# Reading a helical binder against an Rrf2-family regulator

Our target is an Rrf2 family transcriptional regulator from Bacteroidota, a family of DNA-binding proteins. Here is the chain we aim at, followed by the binder we start from.

Target: MLSNTCKYAIRAVIYLAVNDEEGKKIGIKQISKDLDIPTPFLGKILQSLAKQKLLKSTKGPHGGFSIGRVASEITLYDIVSIIDGSDVFTNCLIGMHSCKSNGKEGYACPVHDQYSSIRKQMFEFFSTETIEKILSNMEEKSDYIKL

Starting binder: GKGEDDEEDEELEDKYIDEFFWEFYFDIDDLLDDIDEDENAEEYAEKAIERGLEIFRKYFKYFDKENRQEMIMALELLREEIEERMERRERRRQ

The predicted pose of the binder on its target:
Amino acid sequence: MLSNTCKYAIRAVIYLAVNDEEGKKIGIKQISKDLDIPTPFLGKILQSLAKQKLLKSTKGPHGGFSIGRVASEITLYDIVSIIDGSDVFTNCLIGMHSCKSNGKEGYACPVHDQYSSIRKQMFEFFSTETIEKILSNMEEKSDYIKL
Amino acid sequence: GKGEDDEEDEELEDKYIDEFFWEFYFDIDDLLDDIDEDENAEEYAEKAIERGLEIFRKYFKYFDKENRQEMIMALELLREEIEERMERRERRRQ
């Protein structure tokens, strides 16, 4: 379903949103330590998100990363699209090329119709679940949610 | 944790990690983009590997064993990224 890289990216964005302070950036090593994500994976993720301006970044001795968009405007879809591309929500469940063409080549895969409703619900969830909603839920349950 | 001496030592190590990260991931990105778009993709792939090795050599003496292992992993991930881009390019040609 989601790649491990996407899972790391979502956790990193939530982490940066939770710890967002005006004028402050968090370095990659600190994020790595707090999330227990190896720095090399985290480095690529943060670079990708910063390239698309979902995060802000600053080089230098007090540089690092911060959230680059308003939390209510960042959806899980935005993060997944940057990291794995949007095809994750349109791809065939079992990898057949005919489903990538939406059956235009004459044949949808054997499970296309049965899976289509589930895929639409997943897309709707990812497209409407914002970082702000996630943060609000975490505040209500903060004692037993760890990123 | 308000151990001022411990925090200062960690900040110095974190500074070198952050500097490596910036040079390794942001400076190489242009070469990786050129793999996708340029006729000389193999040349840019070689340049990206060479640049990654240069950055690795520049920083490894400042790191302990654990951080050096992370630098090695970064090189492995760079190689994988390059291979994925070259494979996508071949599929587009077919």

Everything that follows, structures and binding changes alike, comes from a structure prediction model and has not been tested at the bench.

## The site and the two helices that face it

The target offers a mixed surface. Ile28, Pro40, Phe41, Ala50 and Phe65 give it greasy patches; Lys29, Lys33, Lys44, Lys51 and Lys59 make it strongly basic. A loop from Lys59 to Gly63 borders one side.

The binder is a small helical protein that meets this surface with helices 1 and 3. On helix 1, Phe21, Trp22, Tyr25 and Phe26 supply aromatic contacts, while Asp14, Asp29 and Asp33 pair with target lysines. On helix 3, Met73, Ala74 and Leu77 lie against the target's Pro40, with Glu70 and Glu81 near its lysines.

Each variant below is compared with the best design so far, which at the outset is the starting binder.

## The aromatic core and the Pro40 patch

The first variant carries F26L and A74D. Computed binding goes down sharply, and the best design so far stays as it is. Before the change, the binder's Phe26 packs against the target's Gln47, Ala50 and Phe65, and its Ala74 sits on Pro40. Afterwards the model cannot place either new residue with confidence. Putting a charge against Pro40 is a likely problem, though the two substitutions cannot be separated.

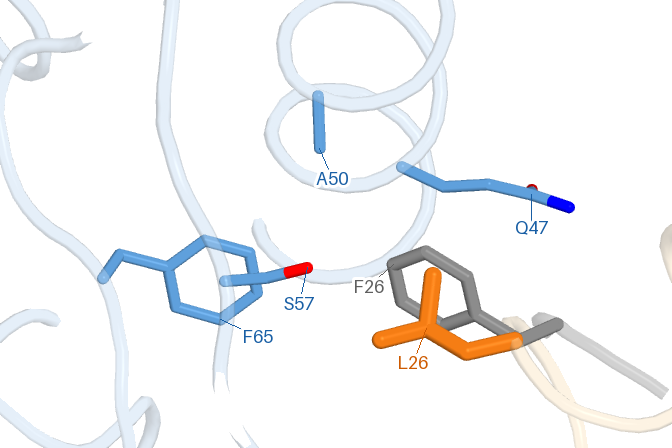
Close-up of F26L, with the old side chain in gray, the new one in orange and the target's Gln47, Ala50, Ser57 and Phe65 in blue. The close-ups each come from a single predicted structure, whose polar contacts are dashed; the text goes by what most predictions agree on, which may be fewer bonds.

The next variant combines F26Q with M73W. It is predicted to bind worse, so neither substitution is kept. Trp73 still reaches the target's Pro40 and Phe41, and adds Pro38. Gln26, however, holds no lasting contact where Phe26 had packed, and binder residues Tyr25 and Asp29 lose contacts with Pro40 and Gln47. A plausible reading is that a polar side chain is a poor replacement in this greasy spot.

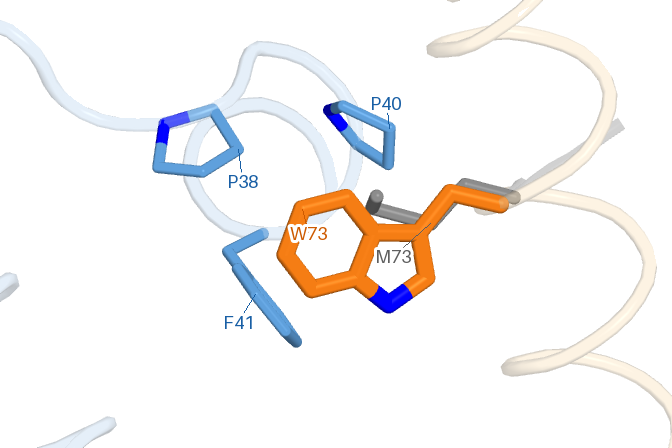
Close-up of M73W beside the target's Pro38, Pro40 and Phe41.

Now D18M, Y25Q and A74V go in together. This variant is expected to reduce affinity by a large margin, and the best design so far is unchanged. In that design, Tyr25 spans the target's Pro40, Gly43, Lys44 and Gln47 and hydrogen-bonds to the backbone of Pro40; Asp18 bonds to the backbone of Ile28. None of the three replacements is confidently positioned. Losing the aromatic ring at 25 may contribute, but nothing here isolates it.

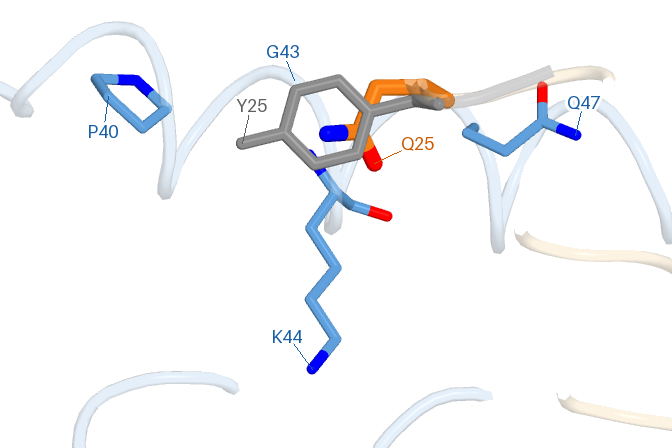
Close-up of Y25Q and the target's Pro40, Gly43, Lys44 and Gln47.

## The acidic residues of helix 1

Turn to the charged positions, with D18A and D29Q. Computed binding goes down, and both substitutions are dropped. Asp29 had formed a salt bridge with the target's Lys51 and a hydrogen bond with Gln47; Gln29 only packs on Gln47. Ala18 gives up the bond to Ile28's backbone for a slight touch on Gly60 and Pro61, and the binder's Asp14 loses Lys29 and Lys33. The shared theme is probably lost charge pairing with a basic surface.

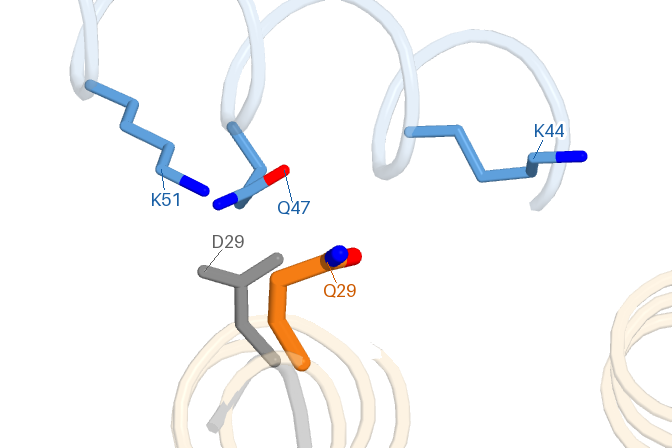
Close-up of D29Q near the target's Lys44, Gln47 and Lys51.

Another variant brings D18N, D33N and A74K. It is predicted to bind far worse, leaving the best design so far in place. Asp33 starts out in a salt bridge with the target's Lys51, and the uncharged Asn33 cannot replace it. The model is unsure of the placement at all three positions, so the share of each remains open.

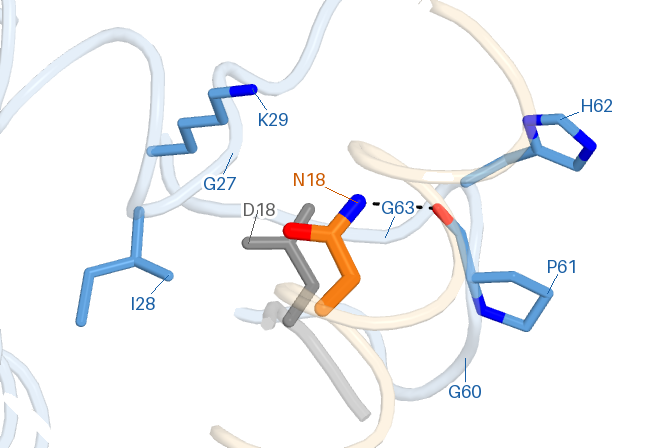
Close-up of D18N with the target's Gly27, Ile28, Lys29, Gly60, Pro61, His62 and Gly63.

## Aromatics of helix 1 and their neighbors

Here F21M, W22F and E70R are tried at once. Predicted affinity is essentially level, and the best design so far is retained. Met21 keeps the target's Ile28 and adds Thr39 and Pro40. Phe22 holds Ser57, Thr58 and Lys59 and extends to Gly64 and Phe65. Arg70 still packs on Pro40 but sets a positive charge near Lys29. Gains in packing may offset that repulsion.

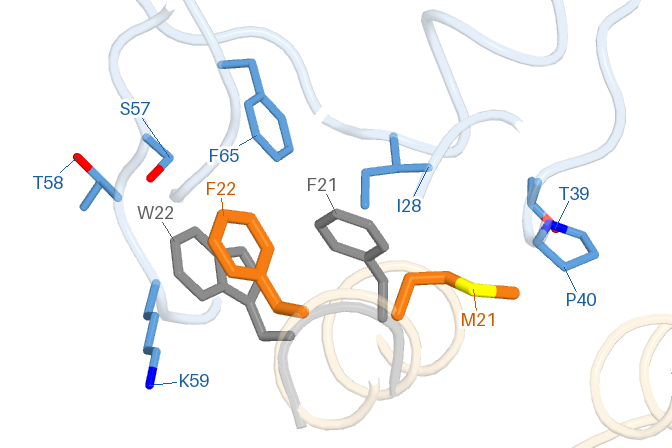
Close-up of F21M and W22F around the target's Ile28, Thr39, Pro40, Ser57, Thr58, Lys59 and Phe65.

The following variant pairs K15E with Y25F. It is expected to enhance affinity, and it becomes the best design so far, so both substitutions carry forward. Phe25 keeps all of Tyr25's packing on the target's Pro40, Gly43, Lys44 and Gln47, but loses the hydrogen bond to Pro40's backbone. Residue 15 has no steady contact before or after. The contacts do not explain the gain; swapping a positive for a negative charge opposite a basic target may help.

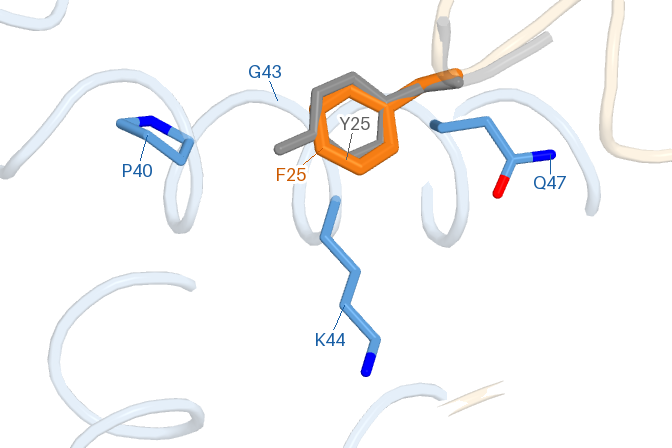
Close-up of Y25F against the target's Pro40, Gly43, Lys44 and Gln47.

On that new background come I17L, M73G and L77K. Computed binding falls steeply, and none of them is kept. The binder's Met73 and Leu77 both pack on the target's Pro40 and Phe41, while Ile17 rests on Lys29. With the substitutions, confidence in all three placements is gone. Removing one greasy side chain and charging another likely weakens the helix 3 contact, though I17L is also in the mix.

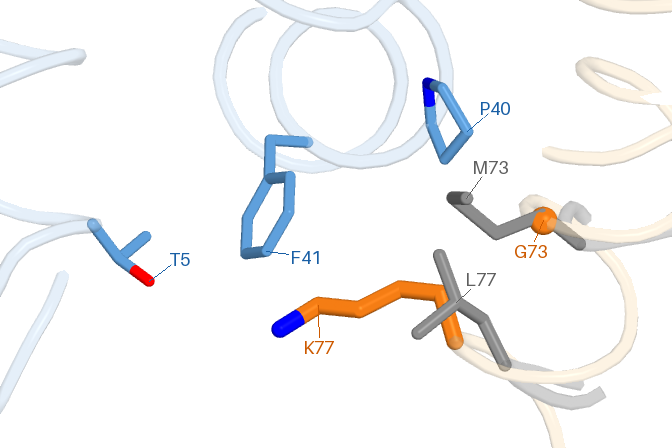
Close-up of M73G and L77K with the target's Thr5, Pro40 and Phe41.

Next, D18Y, F25V and N67Y. The variant is predicted to bind much worse, and the best design so far stands. Phe25 had covered the target's Pro40, Gly43, Lys44 and Gln47, Asp18 had bonded to the backbone of Ile28 and Lys29, and Asn67 had only grazed Lys29. The model settles on no clear position for any replacement. Valine is smaller than phenylalanine and lacks its ring, which may leave the Pro40 patch less well covered.

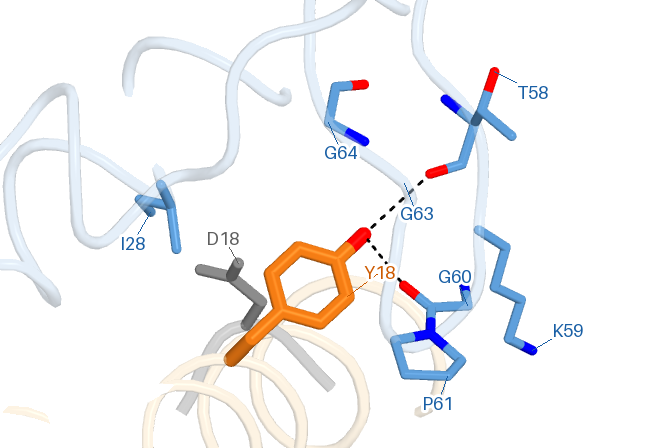
Close-up of D18Y near the target's Ile28, Thr58, Lys59, Gly60, Pro61, Gly63 and Gly64.

Consider F21Y with D30E. Computed binding goes up, and this variant becomes the best design so far, carrying both substitutions forward. Tyr21 keeps its packing on the target's Thr39 and Pro40 but gives up Ile28. Residue 30 has no steady contact in either form. The listed contacts therefore offer no clear reason for the improvement, and the credit cannot be divided.

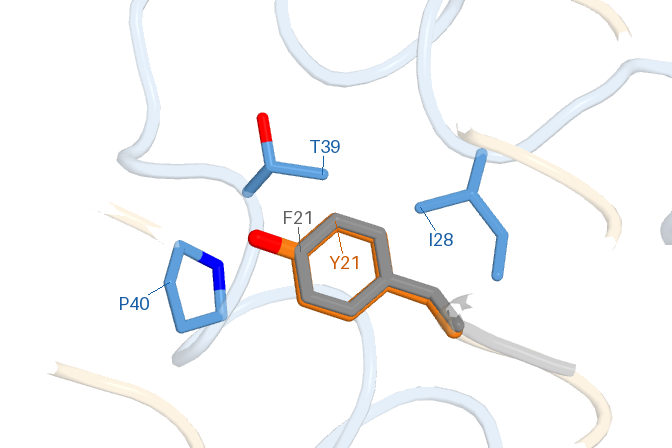
Close-up of F21Y beside the target's Ile28, Thr39 and Pro40.

## Glu70, Phe26 and the charged rim

E4P and E70D make up this variant. No real change in affinity is expected, and the best design so far remains. Asp70 still packs on the target's Pro40 but loses the hydrogen bond to Thr39, perhaps because its side chain is shorter. Residue 4 makes no steady contact either way.

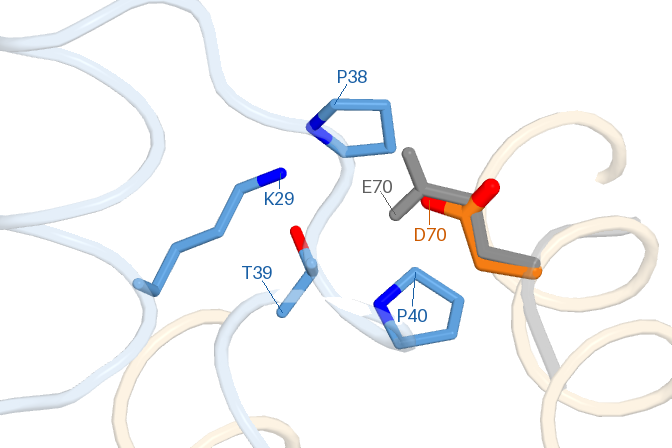
Close-up of E70D with the target's Lys29, Pro38, Thr39 and Pro40.

E70D returns, this time with F26Y. Computed binding drops heavily, and the variant is set aside. Tyr26 gains a hydrogen bond to the target's Ser57 but no longer packs on Ala50, while the binder's Phe25 loses Pro40 and Asp29 loses its packing on Gln47. Since E70D was level alongside E4P, suspicion falls on F26Y: the added hydroxyl probably suits this greasy pocket poorly.

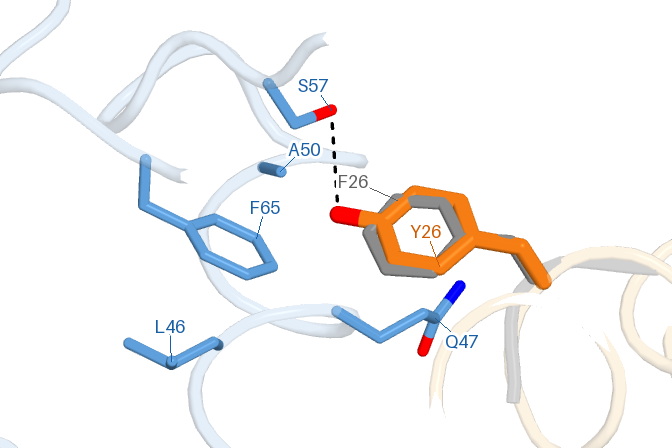
Close-up of F26Y amid the target's Leu46, Gln47, Ala50, Ser57 and Phe65.

The pair D14Y and W22R follows. It is predicted to bind worse, and the best design so far keeps its place. Trp22 had packed on the target's Ser57, Thr58, Lys59 and Phe65; Arg22 only brushes that region. Tyr14 stays on Lys29 but loses Asp14's salt bridge with Lys33. Both substitutions make the binder less negative, a likely handicap beside so many lysines.

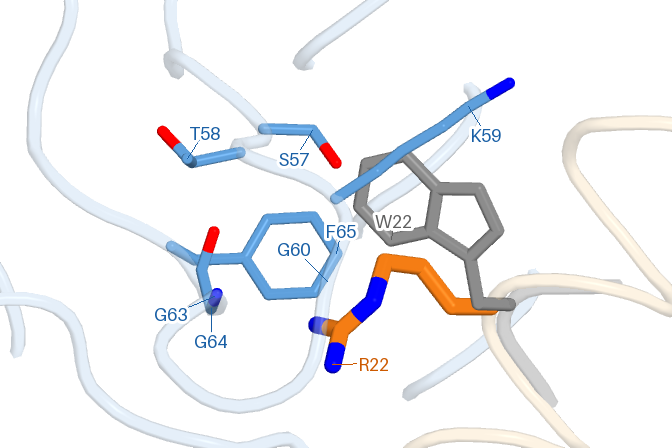
Close-up of W22R near the target's Ser57, Thr58, Lys59, Gly60, Gly63, Gly64 and Phe65.

F25Y, which restores the original tyrosine, is joined by E81M. Predicted affinity barely moves, so the best design so far is left alone. Tyr25 regains the hydrogen bond to the target's Pro40 backbone while losing packing on that residue. Met81 packs on Lys44 in place of Glu81's salt bridge. These exchanges may simply balance.

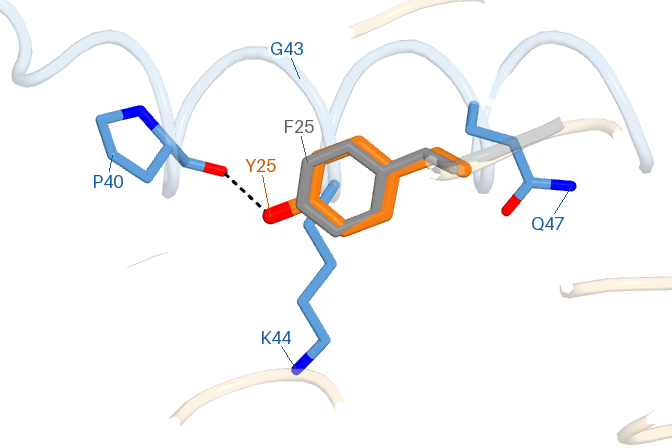
Close-up of F25Y and the target's Pro40, Gly43, Lys44 and Gln47.

F26Y is seen again, now with D33S and E70R. The variant is expected to reduce affinity greatly, and nothing is carried forward. Tyr26 retains only the target's Gln47, and Ser33 offers Lys51 a hydrogen bond instead of a salt bridge. Arg70 keeps Pro40 but loses Thr39. New contacts from the binder's Asp14 and Tyr21 do not make up the difference. A lost negative charge at 33 may add to the trouble at 26.

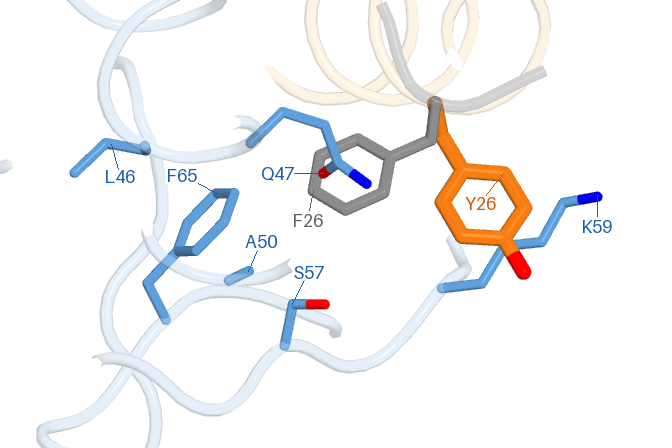
Close-up of F26Y with the target's Leu46, Gln47, Ala50, Ser57, Lys59 and Phe65.

## The loop beside helix 1

This variant groups D18P, E19M and W22Y. It is predicted to bind better and becomes the best design so far, with all three substitutions kept. Pro18 trades the bonds to Ile28 and Lys29 for packing on the target's Pro61; Met19 now covers Gly60 and Pro61. Tyr22 holds Thr58 and Lys59 but leaves Ser57 and Phe65. Asp14 loses its lysine contacts, while Glu15 reaches Pro61 and Tyr21 regains Ile28. New nonpolar packing on the loop is a reasonable explanation, shared among the three.

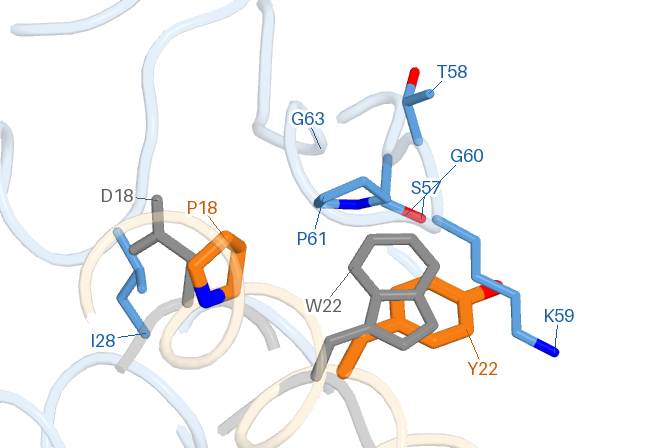
Close-up of D18P and W22Y around the target's Ile28, Ser57, Thr58, Lys59, Gly60, Pro61 and Gly63.

## What this target wants from a binder

The variants end here, and the best design so far is the overall best. It carries K15E, D18P, E19M, F21Y, W22Y, Y25F and D30E, and is predicted to bind far better than the starting binder.

Final binder: GKGEDDEEDEELEDEYIPMFYYEFFFDIDELLDDIDEDENAEEYAEKAIERGLEIFRKYFKYFDKENRQEMIMALELLREEIEERMERRERRRQ

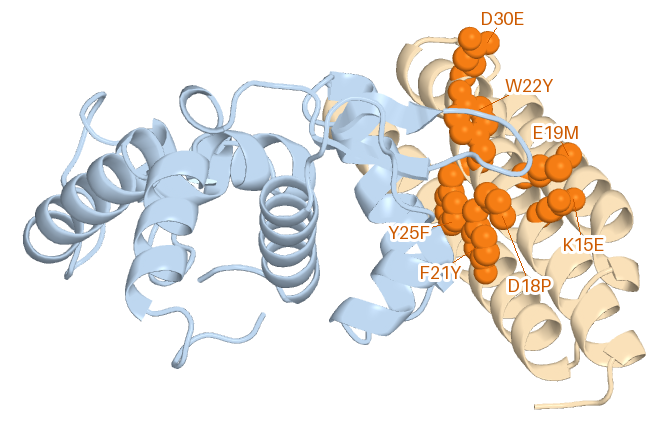
The whole final complex, with the target in pale blue, the binder in pale orange and the side chains that differ from the start as orange spheres.

The predictions favor an aromatic strip on helix 1. Position 26 is the most demanding: keep phenylalanine, since every variant with leucine, glutamine or tyrosine there fares worse. Position 25 accepts phenylalanine or tyrosine, while variants with glutamine or valine fall sharply. Position 22 tolerates several aromatics, but its arginine variant loses ground. Position 21 is looser, with methionine or tyrosine both workable.

Around that strip, favor acids at 29 and 33, facing the target's Gln47 and Lys51. Near its Pro61, proline at 18 and methionine at 19 look promising, though only as a set with Tyr22.

On helix 3, keep Met73, Leu77 and a small Ala74 against the target's Pro40 patch; variants altering them do worse, always in company with other changes. Positions 70 and 81 seem more forgiving. Above all, avoid polar replacements in the greasy core and needless positive charge facing this lysine-rich surface.